# Side-chain swaps in a nanobody against an Nmd3 N-terminal domain protein

The starting design was a 119-residue nanobody (VHH) with no well-defined resting place on its target, an Nmd3 N-terminal domain-containing protein from a Candidatus Woesearchaeota archaeon. Every structure here was computed, and every verdict on binding came from prediction rather than measurement.

Target sequence: MTLYANDQYFEAKLQLRPNNKEVLDFVYAQIENRNDCLIAKEEKLKTGIDLYLTSQKFTQILGRRLKKKFGGIMILSRSLYGVNRMTSKKVYRVTVLFRLEKKDI

Starting nanobody: QVQLVESGGGLVQAGGSLRLSCTASGRTFNIAQGAWFRQAPGKEREFLATVRFLFGRTYYMDSVKGRFTISRDKGKNTVYLQMDSLKPEDTAVYYCTATFLGDLEEKYWGQGTQVTVSS

A model of the two together, with the target as the first chain:
Amino acid sequence: MTLYANDQYFEAKLQLRPNNKEVLDFVYAQIENRNDCLIAKEEKLKTGIDLYLTSQKFTQILGRRLKKKFGGIMILSRSLYGVNRMTSKKVYRVTVLFRLEKKDI
Amino acid sequence: QVQLVESGGGLVQAGGSLRLSCTASGRTFNIAQGAWFRQAPGKEREFLATVRFLFGRTYYMDSVKGRFTISRDKGKNTVYLQMDSLKPEDTAVYYCTATFLGDLEEKYWGQGTQVTVSS
């Protein structure tokens, strides 16, 4: 019998800046309402939170939804993750930064 | 074949408490992550909370934070939702979901359990 390993891999990182409850609630709702995007890892920082996601495509969509809903800045970049030892090919991951801008009233 | 079986729903007066349980059966792999949703009549399905089984990390939507507690029992392959200070607007069908170790991209849904909060 072949056992399947439970590998928590990710294809993308979503960086949220700063920590903001309303933004994070939106992100969790968007991700958890789908069957095709999982949160593999979370990293809480003083300046915000990083979410490691299993879908490059949805992470980019989510970045655009964040900008539309809250305003602010979205930046898309590629990060070298590593080199596959078997193929010697570089492995890249997509990073989406969303920075919420505070608006003085 | 995997099934998620919810229990613990029912009728309760406002201010009361209920504890929902969701147990995986027929699965040889343990739950990796569990979550609870609800859907009131005529409304969209609402995500409430999630728990990652390995270390018990949780996340709560603001609408239920402080009143609801999600937890898990790894040995029983069970996700719980403790609901305190219940309000009539909490009336809904509550659904659990789970992903499993060794089943990387499939999310399973329970059939739902009714919670009715009377004023």

Residues are numbered sequentially along each chain, not by an antibody scheme. Swaps were always in the nanobody, and each mutant was built from and compared with the working design, the best found up to that point.

## Y59G

The swap Y59G, in CDR2, was predicted to be deleterious. It removed an aromatic side chain and probably loosened the backbone, but neither version had a reliable placement on the target, so no contact could be blamed.

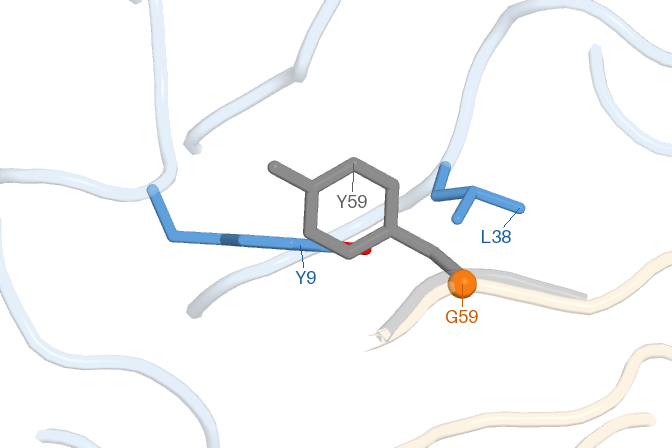
Y59G near target Y9 and L38, with the old binder overlaid on the new pose, the old side chain gray, the new one orange and target residues blue. Dashes in these pictures mark polar contacts in a single prediction; a bond that most other predictions lack is treated as absent in the text.

## T50Y

At another CDR2 position, T50Y was also predicted to be deleterious. A large ring replaced a small, branched side chain, and the binding mode remained unresolved.

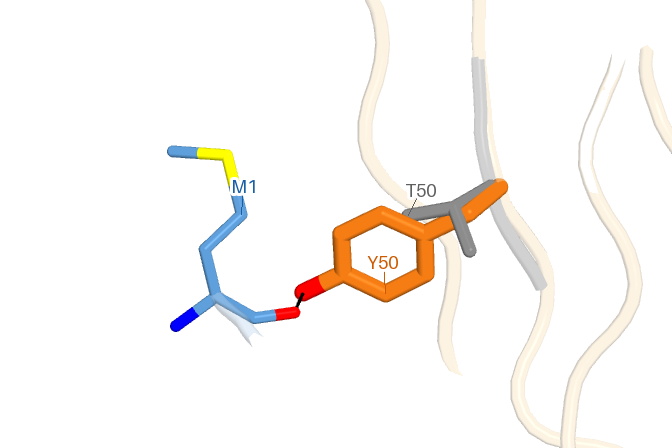
T50Y near target M1, with the old binder overlaid on the new pose.

## T50H

T50H likewise had a deleterious predicted effect. Histidine offered a smaller ring able to donate and accept hydrogen bonds, but the nanobody still found no settled position.

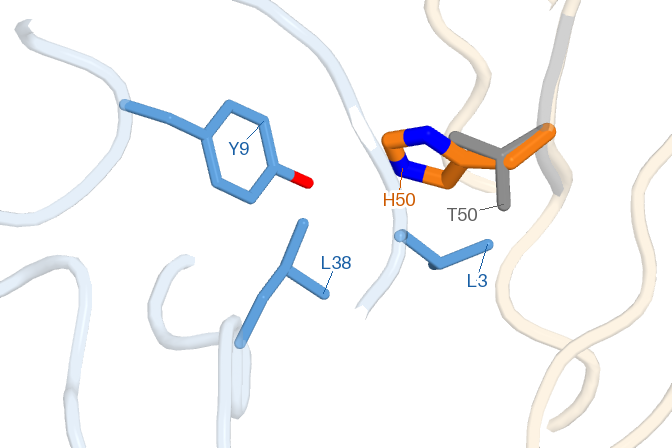
T50H with target L3, Y9 and L38, the old binder overlaid on the new pose.

## T50S

The conservative swap T50S was predicted to be deleterious too. Serine kept the hydroxyl and dropped only a methyl group. Threonine had thus outdone both larger and smaller replacements, though the uncertain structures could not show why.

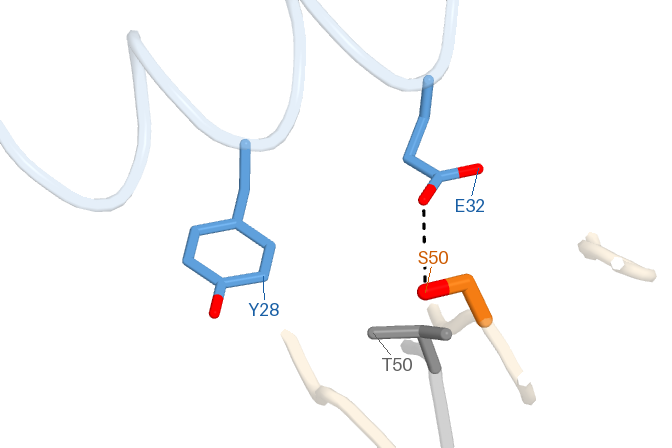
T50S with target Y28 and E32.

## G102S/K107T

Two CDR3 swaps, G102S/K107T, were together predicted to be deleterious. One restricted a flexible glycine position and the other removed a positive charge. Without a dependable complex, neither could be tied to an interaction.

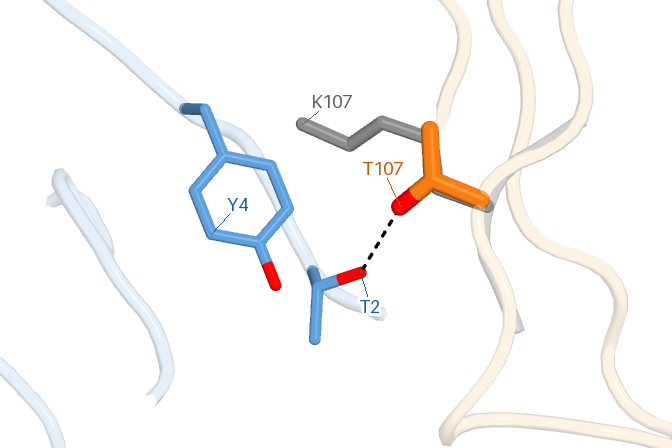
K107T near target T2 and Y4, with the old binder overlaid on the new pose.

## R52N/G102R

For R52N/G102R, the prediction was again deleterious. The pair moved a positive charge from CDR2 to CDR3 and left the docking uncertain, so contacts offered no explanation.

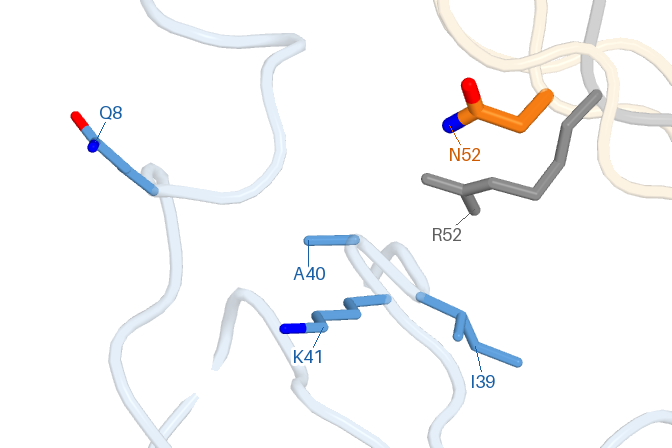
R52N with target Q8, I39, A40 and K41.

## T50S/Y59T

Combining T50S with Y59T was predicted to be deleterious. Both CDR2 side chains shrank while keeping a hydroxyl, and no clear binding mode emerged. The starting sequence remained the working design.

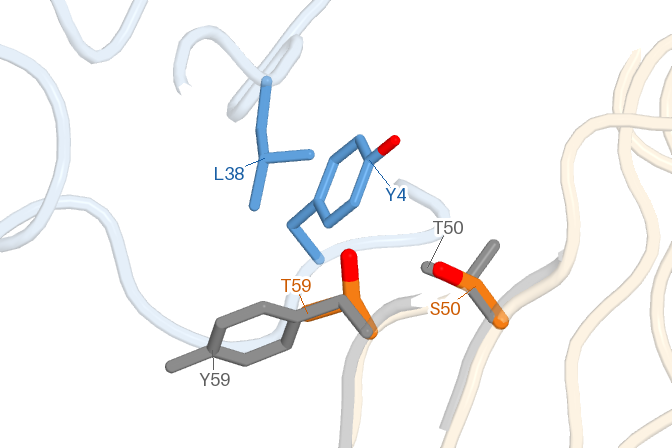
T50S/Y59T with target Y4 and L38, the old binder overlaid on the new pose.

## L101R/E105Y

The CDR3 pair L101R/E105Y was predicted to be strongly beneficial, and it became the working design. The nanobody now had a defined position, in which its Y105 lay against target L3 and T54, while its R101 made no persistent contact.

The ring supplied a packing surface, and the two swaps together made the loop more positive, which may have suited the acidic residues on this face of the target. Their separate contributions could not be resolved.

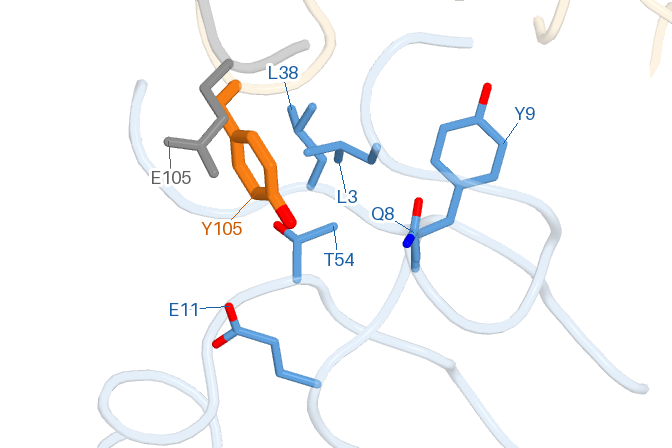
E105Y with target L3, Q8, Y9, E11, L38 and T54.

## Y59S

In this background, Y59S was predicted to be strongly deleterious. Nanobody Y59 had rested against L24 and Y28 of a target helix, hydrogen-bonding to K21 and D25 and to the backbone of D25. With serine, the defined binding mode disappeared.

Serine has a hydroxyl but lacks the reach and broad surface of tyrosine. The result suggested that Y59 was an anchor, and it was retained.

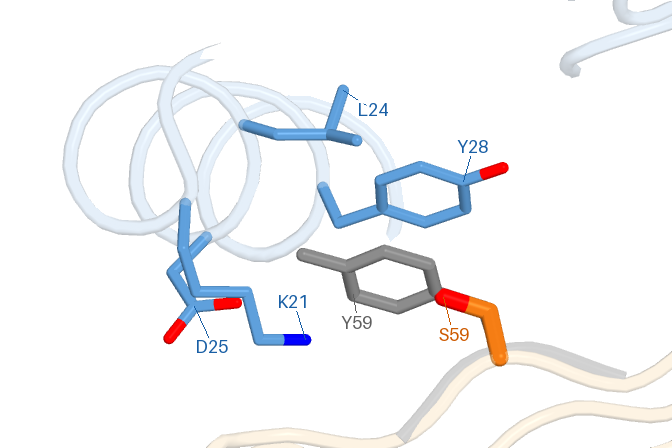
Y59S with target K21, L24, D25 and Y28, the mutant overlaid on the earlier pose.

## Q33R

A beneficial effect was predicted for Q33R, in CDR1. The glutamine had hydrogen-bonded to target E32. Arginine instead formed a salt bridge with target E42, lay along I39 and hydrogen-bonded to the I39 backbone. Elsewhere, nanobody Y105 gained a hydrogen bond to target E11.

Arginine seemed well matched to this spot, with a long stem for the hydrophobic residue and a charged tip for the carboxylate and backbone. The swap joined the working design.

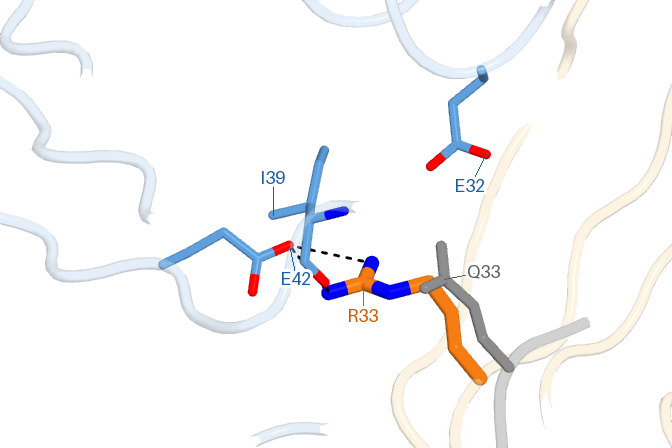
Q33R with target E32, I39 and E42.

## R52Y

R52Y was predicted to be deleterious and was not kept. Nanobody R52 had formed a salt bridge with target E42 and a hydrogen bond to the backbone of A40, whereas tyrosine only grazed Y28, I39 and E42.

The neighbors rearranged as well. Nanobody R33 gave up its bonds to target E42 and the I39 backbone and paired with E32, while nanobody R57 took up E42. Nanobody Y59 added contact with target D25, but Y105 lost its bond to target E11. The bulky ring may have disturbed the favorable placement of R33.

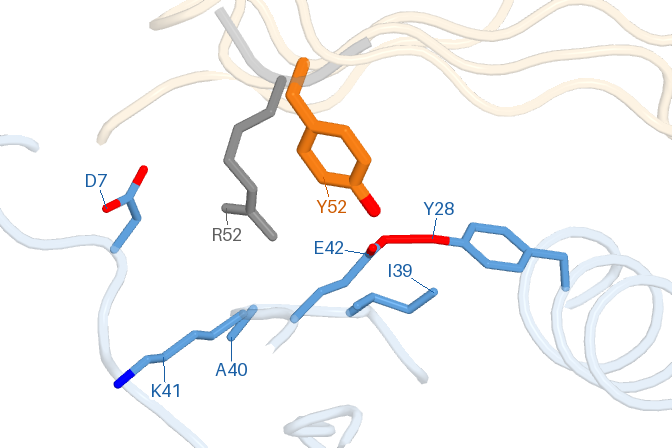
R52Y with target D7, Y28, I39, A40, K41 and E42.

## G34A/R52N

The double swap G34A/R52N was predicted to be beneficial and was carried forward. Position 34, in CDR1, had no lasting target contact before or after. Asparagine at 52 surrendered the arginine's bonds to target A40 and E42 and only brushed E42. However, nanobody R101 now lay against target D7 and formed a salt bridge with it, and Y59 added packing against target D25.

Unlike the tyrosine mutant, this one preserved the R33 interactions, perhaps because asparagine left more room. Alanine may also have steadied the backbone. Neither swap was tested alone, and R52N had earlier been part of a deleterious pair.

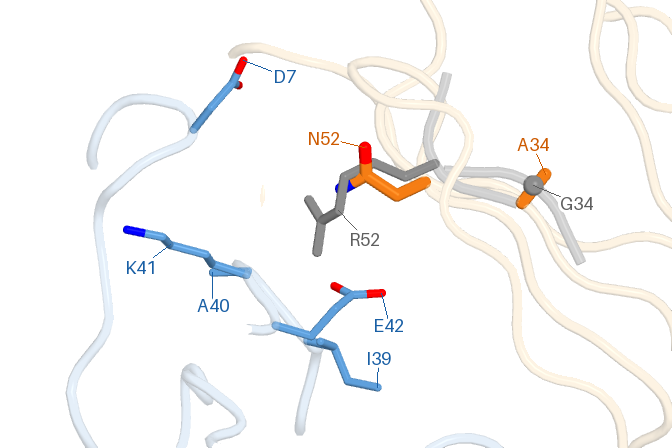
G34A/R52N with target D7, I39, A40, K41 and E42.

## R57K/T99E

R57K/T99E had a strongly deleterious predicted effect and was discarded. Nanobody R57, in CDR2, had only skimmed target E42 and K44, while T99, in CDR3, had sat against target L38. The mutant no longer docked reliably.

Placing a carboxylate beside a leucine was a plausible cause, since burying an unpaired charge is costly. A contribution from R57K could not be excluded.

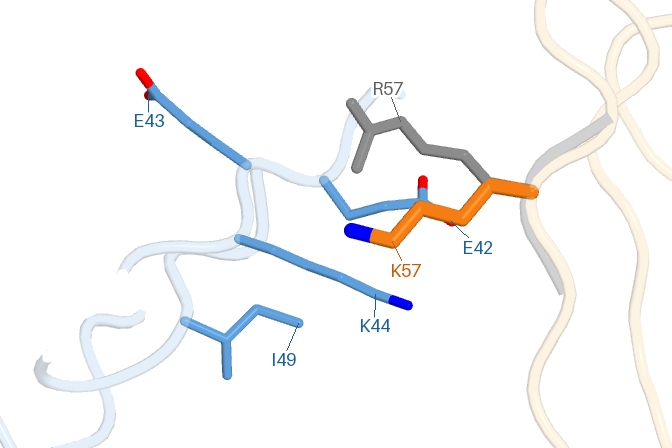
R57K with target E42, E43, K44 and I49, the mutant overlaid on the earlier pose.

## R33K/L104V

Though chemically conservative, R33K/L104V was predicted to be strongly deleterious. Lysine lost the arginine's hold on target I39 and E42, making only glancing contact with them and E32. In CDR3, L104 had rested on target N6, whereas valine merely brushed L3, N6 and L38. Nanobody D62 also came close to the like-charged target D25, and Y105 lost its bond to target E11.

Positive charge alone apparently could not reproduce the contacts of arginine's flat guanidinium group, although the valine may have shared the blame. The working design stood.

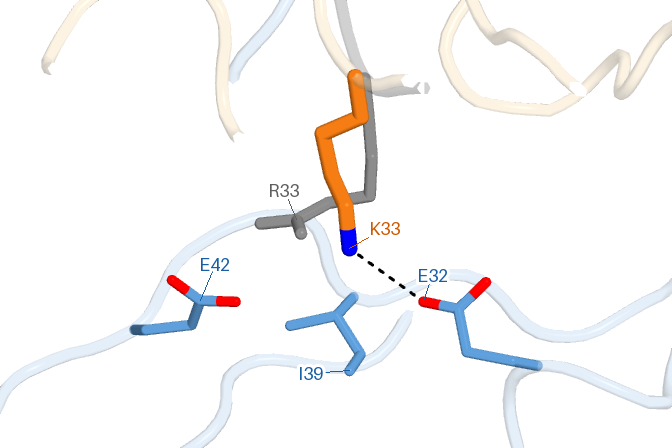
R33K with target E32, I39 and E42.

## R57I

On its own, R57I was predicted to be beneficial. Where arginine had made only marginal contact, isoleucine nestled against E42 and K44 on a target strand. Nanobody N52 gained a hydrogen bond to target E42, and the backbone of nanobody T58 gained one to target K44, although the bond from Y105 to target E11 was lost.

Glutamate and lysine have aliphatic stems that a hydrophobic side chain can cover. Removing a positive charge beside K44 may also have helped. The swap entered the working design.

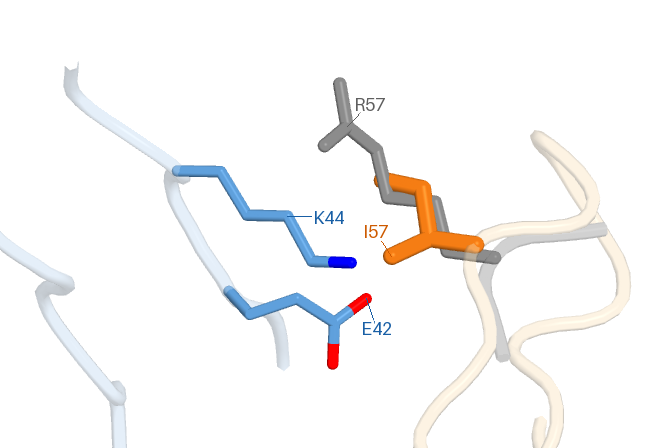
R57I with target E42 and K44.

## L54I/L104F

The prediction for L54I/L104F was neutral, and the working design stayed as it was. Position 54, in CDR2, made no sustained contact with either side chain. F104 reached target N6, which L104 no longer steadily touched in this background. Nanobody T50 gained a hydrogen bond to target E32, while N52 lost its bond to target E42. The gains and the loss may simply have balanced.

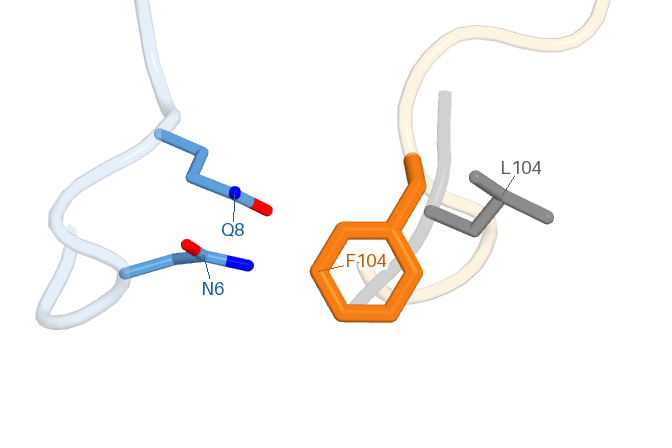
L104F with target N6 and Q8.

## R101L/G102S

Restoring leucine at 101 alongside a serine at 102, R101L/G102S, was predicted to be deleterious. The packing and salt bridge between nanobody R101 and target D7 vanished, as did the light contact of G102 with target N6 and D7. Nanobody Y105 settled against target T54, but N52 lost its bond to target E42.

Losing the charge pair was a likely cause, though G102S had also appeared in an earlier deleterious mutant. Neither swap was kept.

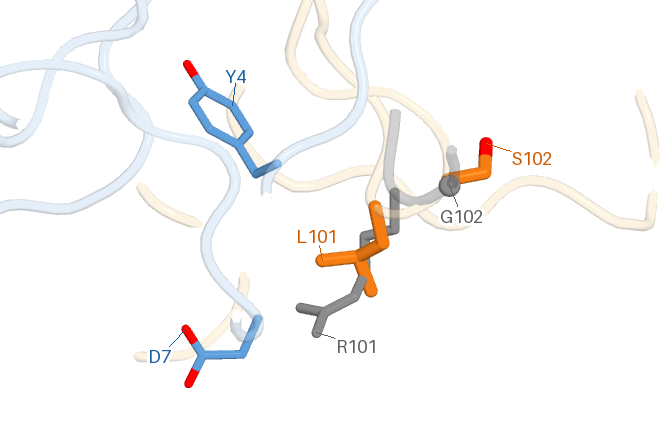
R101L/G102S with target Y4 and D7.

## R33F/I57V

R33F/I57V was predicted to be strongly deleterious and was set aside. Phenylalanine lay against target I39 and A40 but could supply neither the backbone hydrogen bond nor the salt bridge to E42. Valine, one carbon shorter than isoleucine, lost steady contact with target E42 and K44. Nanobody K107 also came away from target L38.

Both swaps removed contacts with E42, so the penalty could not be assigned to just one.

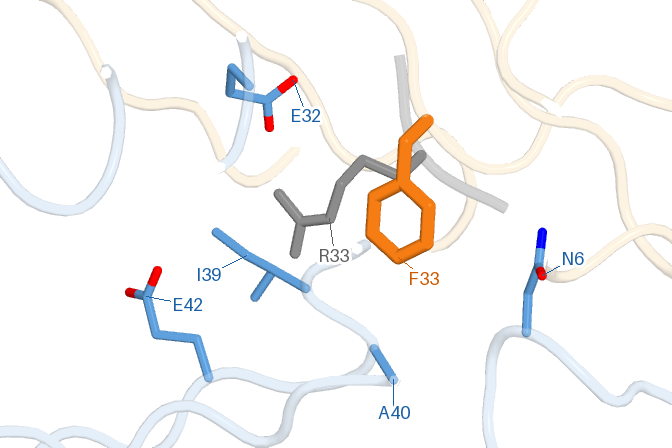
R33F with target N6, E32, I39, A40 and E42.

## The final design and what the target favors

The best design carried Q33R/G34A/R52N/R57I/L101R/E105Y. It was predicted to bind far better than the start, with a confidently modelled interface.

Final nanobody: QVQLVESGGGLVQAGGSLRLSCTASGRTFNIARAAWFRQAPGKEREFLATVNFLFGITYYMDSVKGRFTISRDKGKNTVYLQMDSLKPEDTAVYYCTATFRGDLYEKYWGQGTQVTVSS

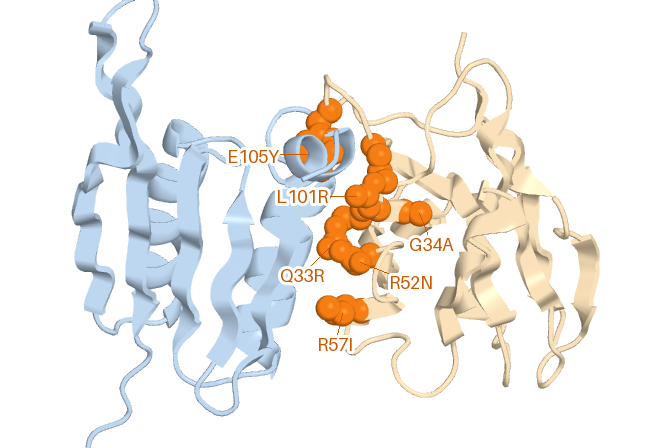
The final complex, with the target pale blue, the nanobody pale orange and side chains that differ from the start shown as orange spheres.

On the target helix running through K21 to N33, the predictions favored aromatic packing edged with hydrogen bonds. Tyrosine at nanobody position 59 was the clearest requirement, covering target L24 and Y28 and bonding to K21 and D25. Nanobody F37, F47 and T50 extended the packing over Y28, E32 and N33. Framework residues Y60, M61, D62 and W109 added contacts but were never varied.

Around target I39, E42 and K44, the favored nanobody combination was arginine at 33 for a salt bridge and backbone bond, a compact polar asparagine at 52, and isoleucine at 57 to cover the stems of the charged residues. In CDR3, the evidence came only from paired swaps. It favored arginine at 101 opposite target D7 and uncharged threonine at 99 against target L38, with K107 pairing with target E32. Y105 arrived with the largest kind of gain but kept no steady contact at the end, so its role stayed uncertain.

The predictions argued against shrinking nanobody Y59 or placing tyrosine at 52. With less certainty, because the swaps came in pairs, they also disfavored lysine or phenylalanine at 33, valine at 57, glutamate at 99 and loss of the positive charge at 101.